Side-chain swaps in an antibody Fv against DauA

The target was DauA, a small acyl carrier protein from anthracycline biosynthesis in actinomycetes. Its site was a mostly helical surface that brought together residues from both ends of the chain, with hydrophobic side chains set among charged ones.

Target sequence: MAELSLAELREIMRQSLGEDEVPDLADADTVTFEDLGLDSLAVLETVNHIERTYGVKLPEEELAEIRTPHSMLIFVNERLRAAV

Starting Fv: VH: EVQLQQSGPELVQPGASVKISCKTSGYNFTKYLMHWVKQSHGKSLEWIGGINPENGNTSYKQSFKDKATLTVDKSSSTAYMELNSLTSEDSAVYYCATDGRPYWGQGTLVTVSA VL: DILLTQSPAILSVSPGERVSFSCRASQSIKESLHWFQQRINGSPRLLIEYAIFRASGIPSRFSGSGSGTDFTLTINSVESEDIADYYCQQLNDYPFTFGSGTKLEIK

The two are predicted to dock like this:
């Protein structure tokens, strides 16, 4: 509840791609958004969805280093916990 | 290189207080929560609470609200935990740990003499 | 509070064997389950985040699986350096809680 789950992130990414499914994230710790087919606009749409849904601000200057779903989970959840 | 250096071991009498420090370096101290964890006799781990170093806001596990007080000193990038009214049940190793990609301090042994 | 039950308390295996650690949550924690290793006299070391992601620098022989209430940490081929205690932790709800741990012994 206070944490973005992997399943929730996968669903948000699916919506940003306009696809029925996102590839399996097994061995996904090195898989980039680009590898999954998300361009910079889809990544931005994913971030905006998270900001709206969880009521957090995700500073754009820090997003340049967030290239994988794993790093996105870390980044978002640090801010969710800090906001409490 | 990120480092969390905790203060040394404490041997204290029942009823006393102790203040443990956790001096940090190698990262932006105010950007991440600091958590404190108790480990009794090298066994189970128990979350005590956390502090937001930017604004000083704290959260505590209910059982520790009257036992522990978390503070920070931004100017020295140091977090503190004070434990009051010590009993033998408080004898443990205490860790500080950063949020997110957690780095852990080396632990501080607190022994409350019988 | 969310209870995490780890089983078994002790695992004893030979080098090169595959070993699995179980963590069961008292209610759904989605994928908010994280695994730590603690060697004797050491601090906890993050192995797996969000049930399936290896932390930076963790060897590929470690993997995690599960969601909801049942989670597994697996060491594909155990090495002598893997002698340690292993803990699960949930971050889904406050207060954050840990399992009681599983000790890995090498025969």
């Amino acid at each position: 509840m206070a944490e973005l789950s992997l399943a929730e992130l996968r669903e948000i990414m699916r919506q940003s791609l306009g696809e029925d499914e996102v590839p399996d994230l097994a061995d996904a710790d090195t898989v980039t958004f680009e590898d999954l087919g998300l361009d910079s606009l889809a990544v931005l749409e994913t971030v905006n969805h998270i900001e709206r849904t969880y009521g957090v601000k995700l500073p754009e200057e820090e997003l340049a280093e967030i290239r994988t779903p794993h790093s996105m989970l870390i980044f978002v959840n640090e801010r969710l916990r800090a906001a409490v | 290189e990120v480092q969390l250096q905790q203060s040394g071991p404490e041997l204290v009498q029942p009823g006393a207080s102790v203040k443990i420090s956790c001096k940090t370096s190698g990262y932006n101290f105010t950007k991440y929560l600091m958590h404190w964890v108790k480990q009794s006799h090298g066994k189970s781990l128990e979350w005590i609470g956390g502090i937001n170093p930017e604004n000083g806001n704290t959260s505590y596990k209910q059982s520790f609200k009257d036992k522990a007080t978390l503070t920070v000193d931004k100017s020295s990038s140091t977090a503190y935990m004070e434990l009051n009214s010590l009993t033998s049940e408080d004898s443990a190793v205490y860790y500080c740990a950063t949020d997110g990609r957690p780095y852990w301090g080396q632990g501080t042994l607190v022994t409350v003499s019988a | 509070d969310i209870l995490l039950t780890q089983s078994p308390a002790i695992l004893s295996v030979s080098p090169g064997e595959r070993v699995s650690f179980s963590c069961r949550a008292s209610q759904s924690i989605k994928e908010s389950l994280h695994w730590f290793q603690q060697r004797i006299n050491g601090s906890p070391r993050l192995l797996i985040e969000y049930a399936i992601f290896r932390a930076s620098g963790i060897p590929s022989r470690f993997s995690g699986s599960g969601s909801g209430t049942d989670f597994t940490l697996t060491i594909n081929s155990v090495e002598s350096e893997d002698i340690a205690d292993y803990y699960c932790q949930q971050l889904n709800d406050y207060p954050f809680t840990f399992g009681s741990g599983t000790k890995l012994e090498i025969k």

Every structure and effect described here was predicted, and none was measured. HC and LC mark the binder's heavy and light chains, each numbered sequentially. Every mutant was made from, and compared with, the parent sequence, meaning the best design up to that point.

With LC E49K, the complex was predicted to form far less readily. LC E49, a framework residue, had hydrogen-bonded to target H70 and rested against both H70 and I74. With lysine there, no reliable binding arrangement emerged. Lysine is longer, carries the opposite charge and cannot accept a hydrogen bond, so it probably made a poor partner for the histidine.

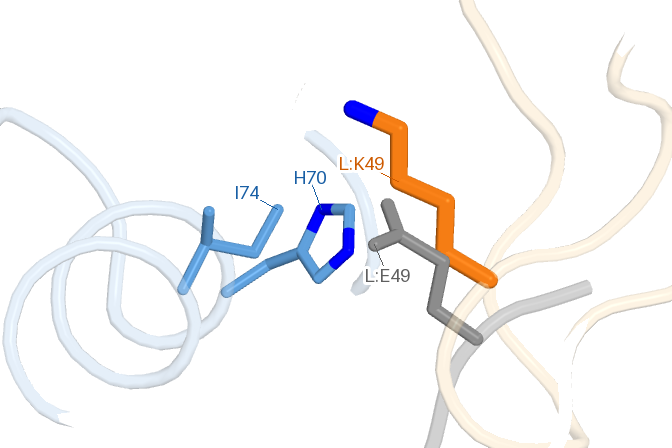
LC E49K beside target H70 and I74, with the old side chain in gray, the new one in orange and target residues in blue. These views use one predicted model apiece and draw its polar contacts as dashes; the discussion ignores those that don't recur across predictions.

For HC K31N with LC L33V/I52S, the computed effect on binding was unfavorable. In CDR-H1, HC K31 had formed a salt bridge with target E62 while lying near the positive R79. Asparagine instead hydrogen-bonded to target E61 and E62 and, through its backbone, to R79. LC position 33 made no lasting contact in either form. In CDR-L2, serine gave up the packing of LC I52 against target L6 and L25, and LC K30 and E31 lost their hold on target S5, L6 and E8. The light-chain losses may have outweighed the new hydrogen bonds, but no single swap could be blamed.

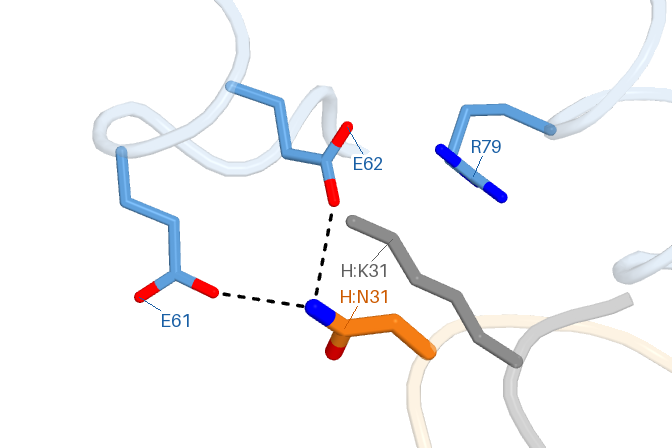
HC K31N with target E61, E62 and R79.

The LC Y94W mutant showed essentially unchanged predicted binding. This CDR-L3 tyrosine had only grazed target R81 and V84, and tryptophan grazed V84 alone. The larger ring apparently found little extra surface to cover, and the parent sequence was kept.

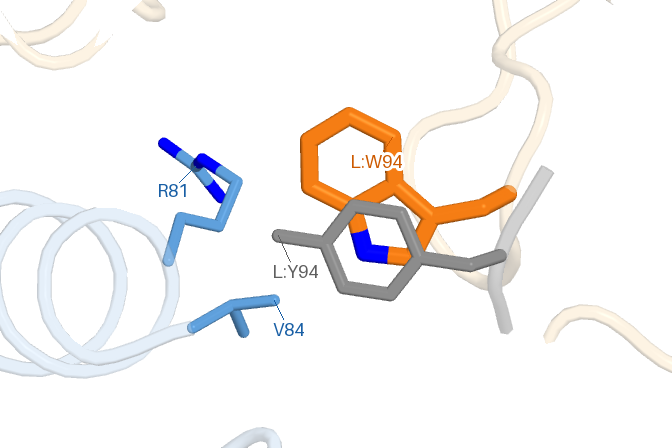
LC Y94W with target R81 and V84.

Against the target, the LC F53L form was predicted to perform worse than the parent sequence. The CDR-L2 phenylalanine had nestled among target L6, A28, D29, H70 and L73. Leucine kept L6 and H70 and reached A26, but lost the rest, while LC R54 shifted its salt bridge from target D29 to D27. A broad, flat ring seemed to cover this patch better than a smaller, branched side chain.

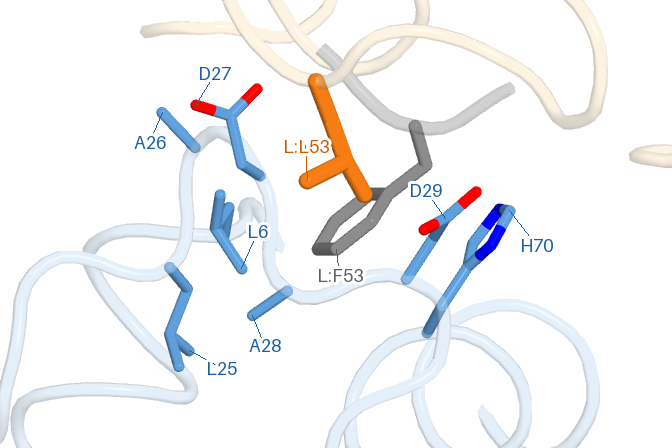
LC F53L with target L6, the stretch from L25 to D29, and H70.

Once HC K31Y and LC Y50K/F53N were introduced, binding was expected to fall far below that of the parent sequence. The mutant could not be placed on the target with confidence. It lacked the lysine that had paired with target E62, along with both aromatic rings of CDR-L2. Of those, LC Y50 had lain against target E3 and L73 and hydrogen-bonded to N77 and the L73 backbone. Putting polar groups over hydrophobic surface was a plausible cause, although the swaps were not separated here.

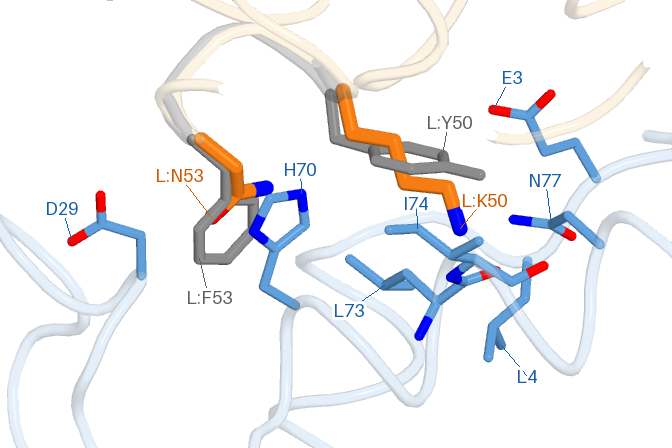
LC Y50K/F53N laid onto the earlier design's pose, with target residues including E3, D29, H70, L73 and N77.

The prediction for LC Y50L was that it weakened binding. Leucine still packed against target L73, and also I74, but it had no hydroxyl to maintain the hydrogen bonds to N77 and the L73 backbone. Contact with target E3 went too. The position appeared to need tyrosine's combination of a ring and a polar tip.

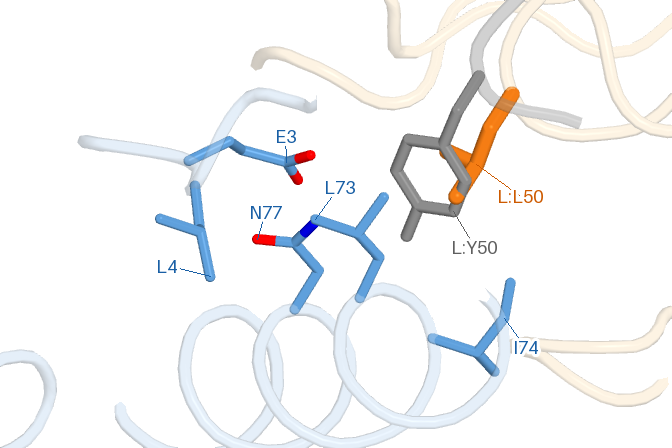
LC Y50L with target E3, L4, L73, I74 and N77.

With LC N92Y, the modelled complex formed about as readily as before. The CDR-L3 asparagine had brushed target M1 and A2, and tyrosine merely brushed E3. Extra bulk at this edge of the site seemed to be tolerated without adding anything, and the swap was not carried forward.

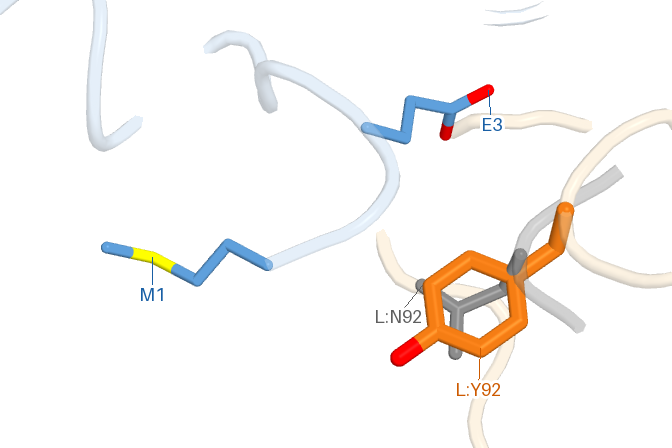
LC N92Y with target M1 and E3.

The effect of LC S32G/L91F/D93M on binding was computed to be unfavorable. Glycine removed the CDR-L1 hydroxyl that had hydrogen-bonded to target E3. In CDR-L3, LC L91 had lightly touched target E3 and R81, and LC D93 had just reached M1. The new contacts were uncertain because the mutant had no dependable pose. Either the missing hydrogen bond or crowding by phenylalanine could have contributed.

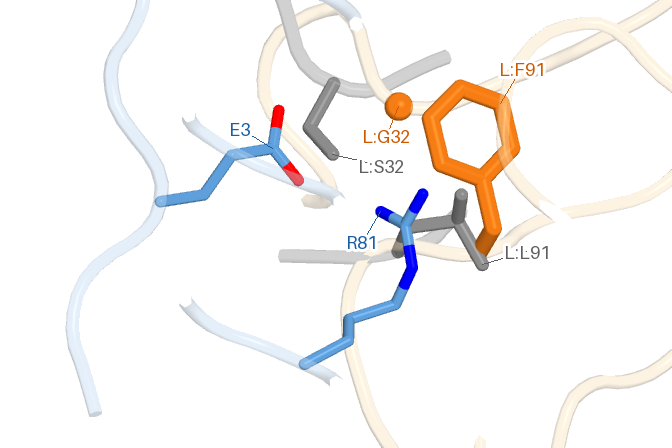
LC S32G/L91F with target E3 and R81.

The LC K30H/E31W/I52L mutant showed greatly reduced predicted binding. In CDR-L1, LC K30 had leaned on target S5 and formed a salt bridge with E8, while LC E31 had met L6. LC I52 had contacted target L6 and L25. No convincing complex was found afterward. Histidine, mostly neutral, is a weak substitute in a salt bridge, and tryptophan may have been too large, but their separate effects remained unknown.

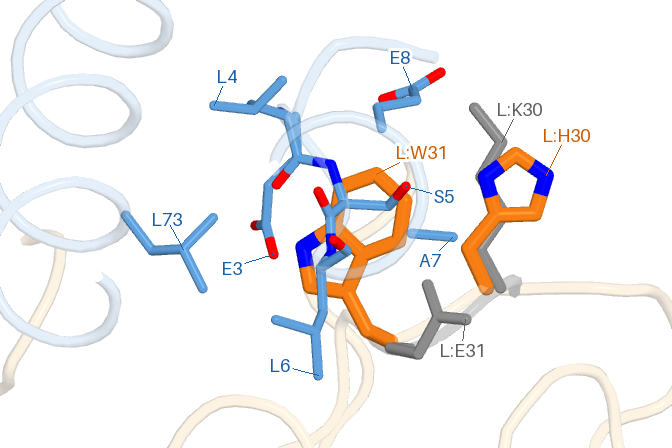
LC K30H/E31W laid onto the earlier design's pose, with target E3 through E8 and L73.

The LC L91V form was predicted to perform far worse than the parent sequence. Leucine had made only glancing contact with target E3 and R81, yet the valine mutant had no well-defined position on the target. Those contacts did not explain so large a loss. Valine is shorter and branches closer to the backbone, which might have disturbed CDR-L3 or its fit against the heavy chain.

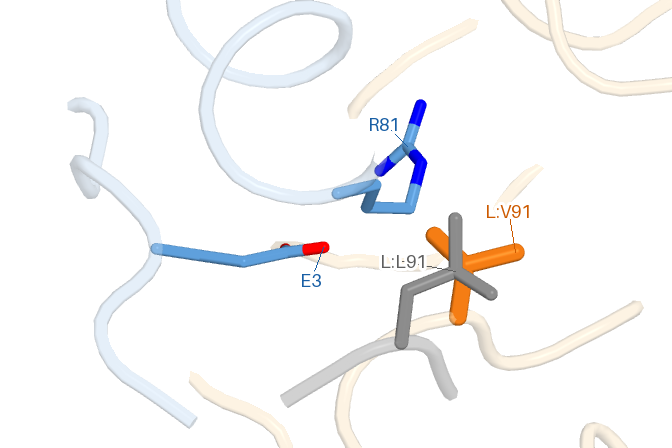
LC L91V with target E3 and R81.

Once HC K31N and LC I52G/F96L were introduced, binding was expected to increase, and this mutant became the parent sequence. HC N31 traded the salt bridge with target E62 for packing against P59, a hydrogen bond to E61 and a backbone hydrogen bond to R79. It also removed a positive charge from beside that arginine. LC G52 left target L6 and L25 and only skimmed D29, while LC L96 in CDR-L3 retained little of the phenylalanine's contact with target R81.

Nearby, HC Y32 gained packing against target F75 and the HC L33 backbone bonded to E78, although HC N52 lost its hydrogen bond to target A82 and HC D99 came close to the similarly charged E78. Less repulsion at target R79 and smaller light-chain side chains may have let the Fv settle differently. Because HC K31N had also appeared in a losing mutant, the gain could be assigned only to the combination.

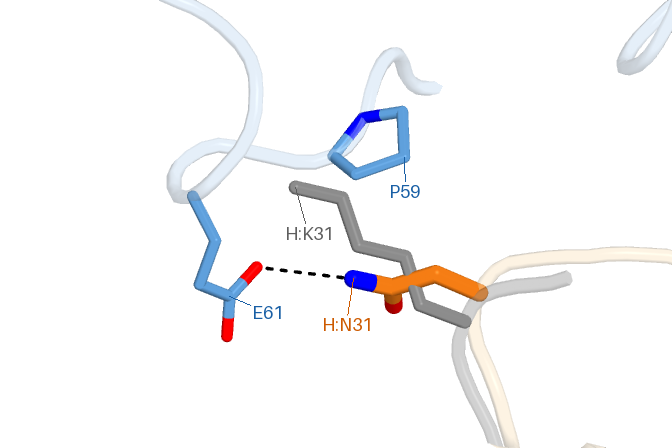
HC K31N with target P59 and E61, the earlier binder laid onto the mutant's pose.

The forecast for HC R101Y with LC Y50N/Y94Q was much weaker binding. In the new parent sequence, HC R101 of CDR-H3 had rested on target I74. LC Y50 had hydrogen-bonded to target E3 and R81 and covered H70 and I74, while LC Y94 had packed against R81 and V84 and bonded to the R81 backbone. The mutant gave no trustworthy pose. Amides probably could not replace the surface of the tyrosine rings, though the heavy-chain swap may also have mattered.

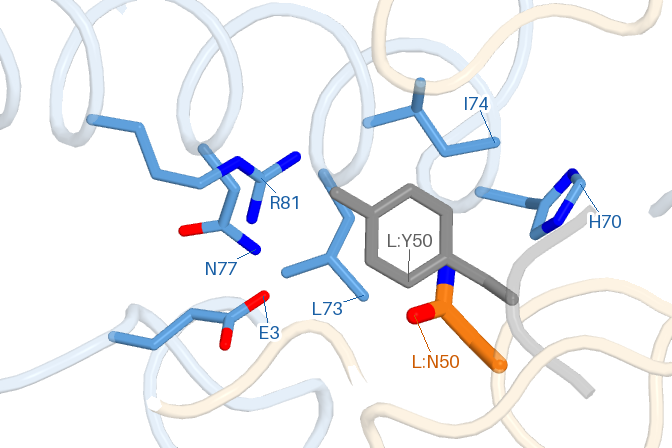
LC Y50N with target E3, H70, L73, I74, N77 and R81.

With LC F53N alone, the complex was predicted to form far less readily. Phenylalanine had lain across target A28, D29 and H70, and asparagine left the binding geometry unresolved. Together with the leucine result, this suggested that the position needed a large aromatic surface.

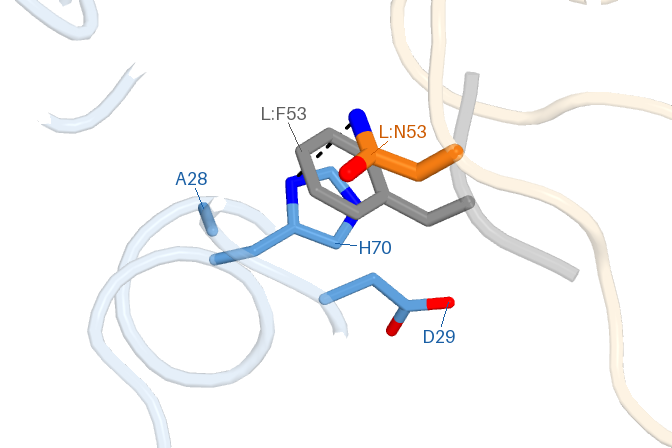
LC F53N with target A28, D29 and H70.

For HC G100P, the computed effect on binding was favorable, and the swap joined the parent sequence. The CDR-H3 glycine had scarcely reached target I74, E78 and R81, whereas proline packed against I74, F75 and E78. Some light-chain packing on target E3 and H70 was lost. The proline ring probably filled a gap against the helix, and its restricted backbone may have steadied the loop.

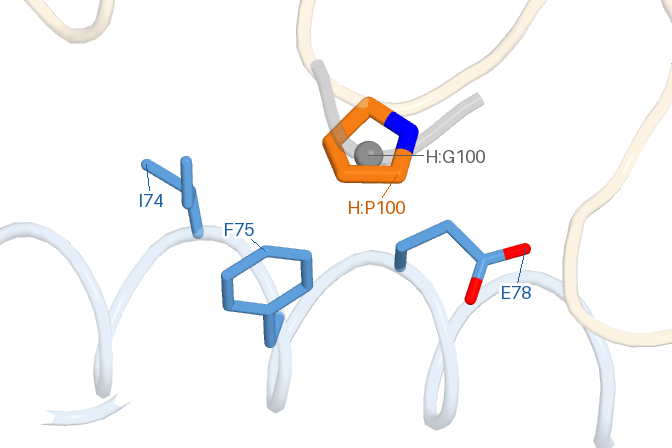
HC G100P with target I74, F75 and E78.

The HC P102F mutant showed improved predicted binding and was kept. Neither residue at this CDR-H3 position made persistent contact with the target, so direct contacts did not account for the gain. An indirect effect on loop shape or chain pairing was possible.

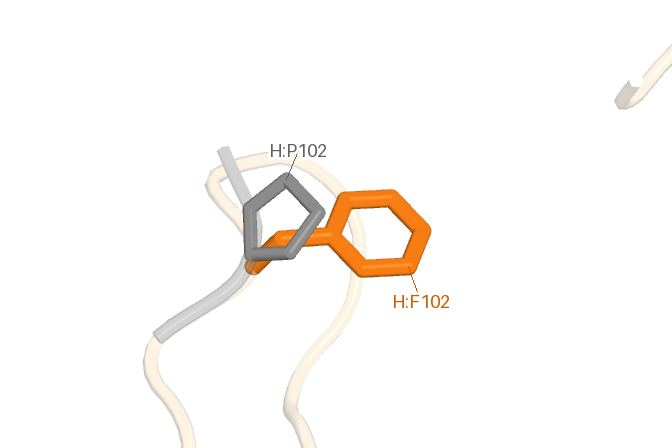
HC P102F, with no target residue close enough to be drawn.

The best design overall carried HC K31N/G100P/P102F and LC I52G/F96L, and it was predicted to bind far better than the starting Fv.

Final Fv: VH: EVQLQQSGPELVQPGASVKISCKTSGYNFTNYLMHWVKQSHGKSLEWIGGINPENGNTSYKQSFKDKATLTVDKSSSTAYMELNSLTSEDSAVYYCATDPRFYWGQGTLVTVSA VL: DILLTQSPAILSVSPGERVSFSCRASQSIKESLHWFQQRINGSPRLLIEYAGFRASGIPSRFSGSGSGTDFTLTINSVESEDIADYYCQQLNDYPLTFGSGTKLEIK

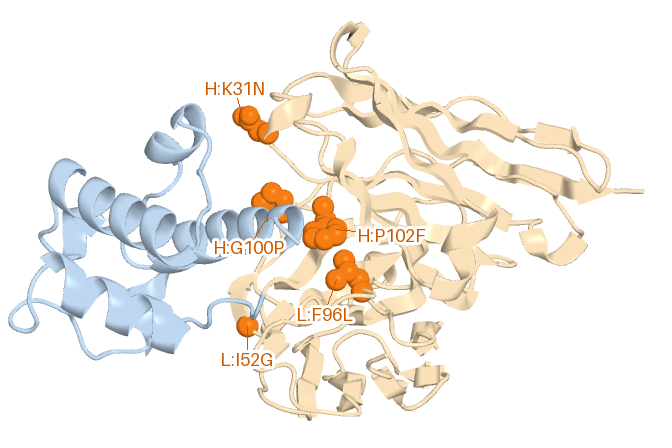
The whole final complex, with the target in pale blue, the binder in pale orange and side chains that differ from the start as orange spheres.

Taken together, the predictions favored a binder that covered the target helix from H70 to A82 with both chains. On the light chain, that meant glutamate at LC 49 and an aromatic ring at LC 53 beside target H70, tyrosine at LC 50 for both packing and hydrogen bonds, and leucine at LC 91 beside target R81. On the heavy chain, they favored proline at HC 100 against target I74, F75 and E78, and phenylalanine at HC 102. HC Y32, L33 and D99 also carried the modelled interface, the last through a salt bridge to target R81, but were never varied. A neutral amide at HC 31 and smaller residues at LC 52 and 96 were supported only as a set.

Larger rings at LC 92 and 94 brought no predicted gain. The changes to avoid, on this evidence, were reversing the charge at LC 49, replacing the rings at LC 50 or 53 with aliphatic or polar side chains, and shortening LC 91 to valine.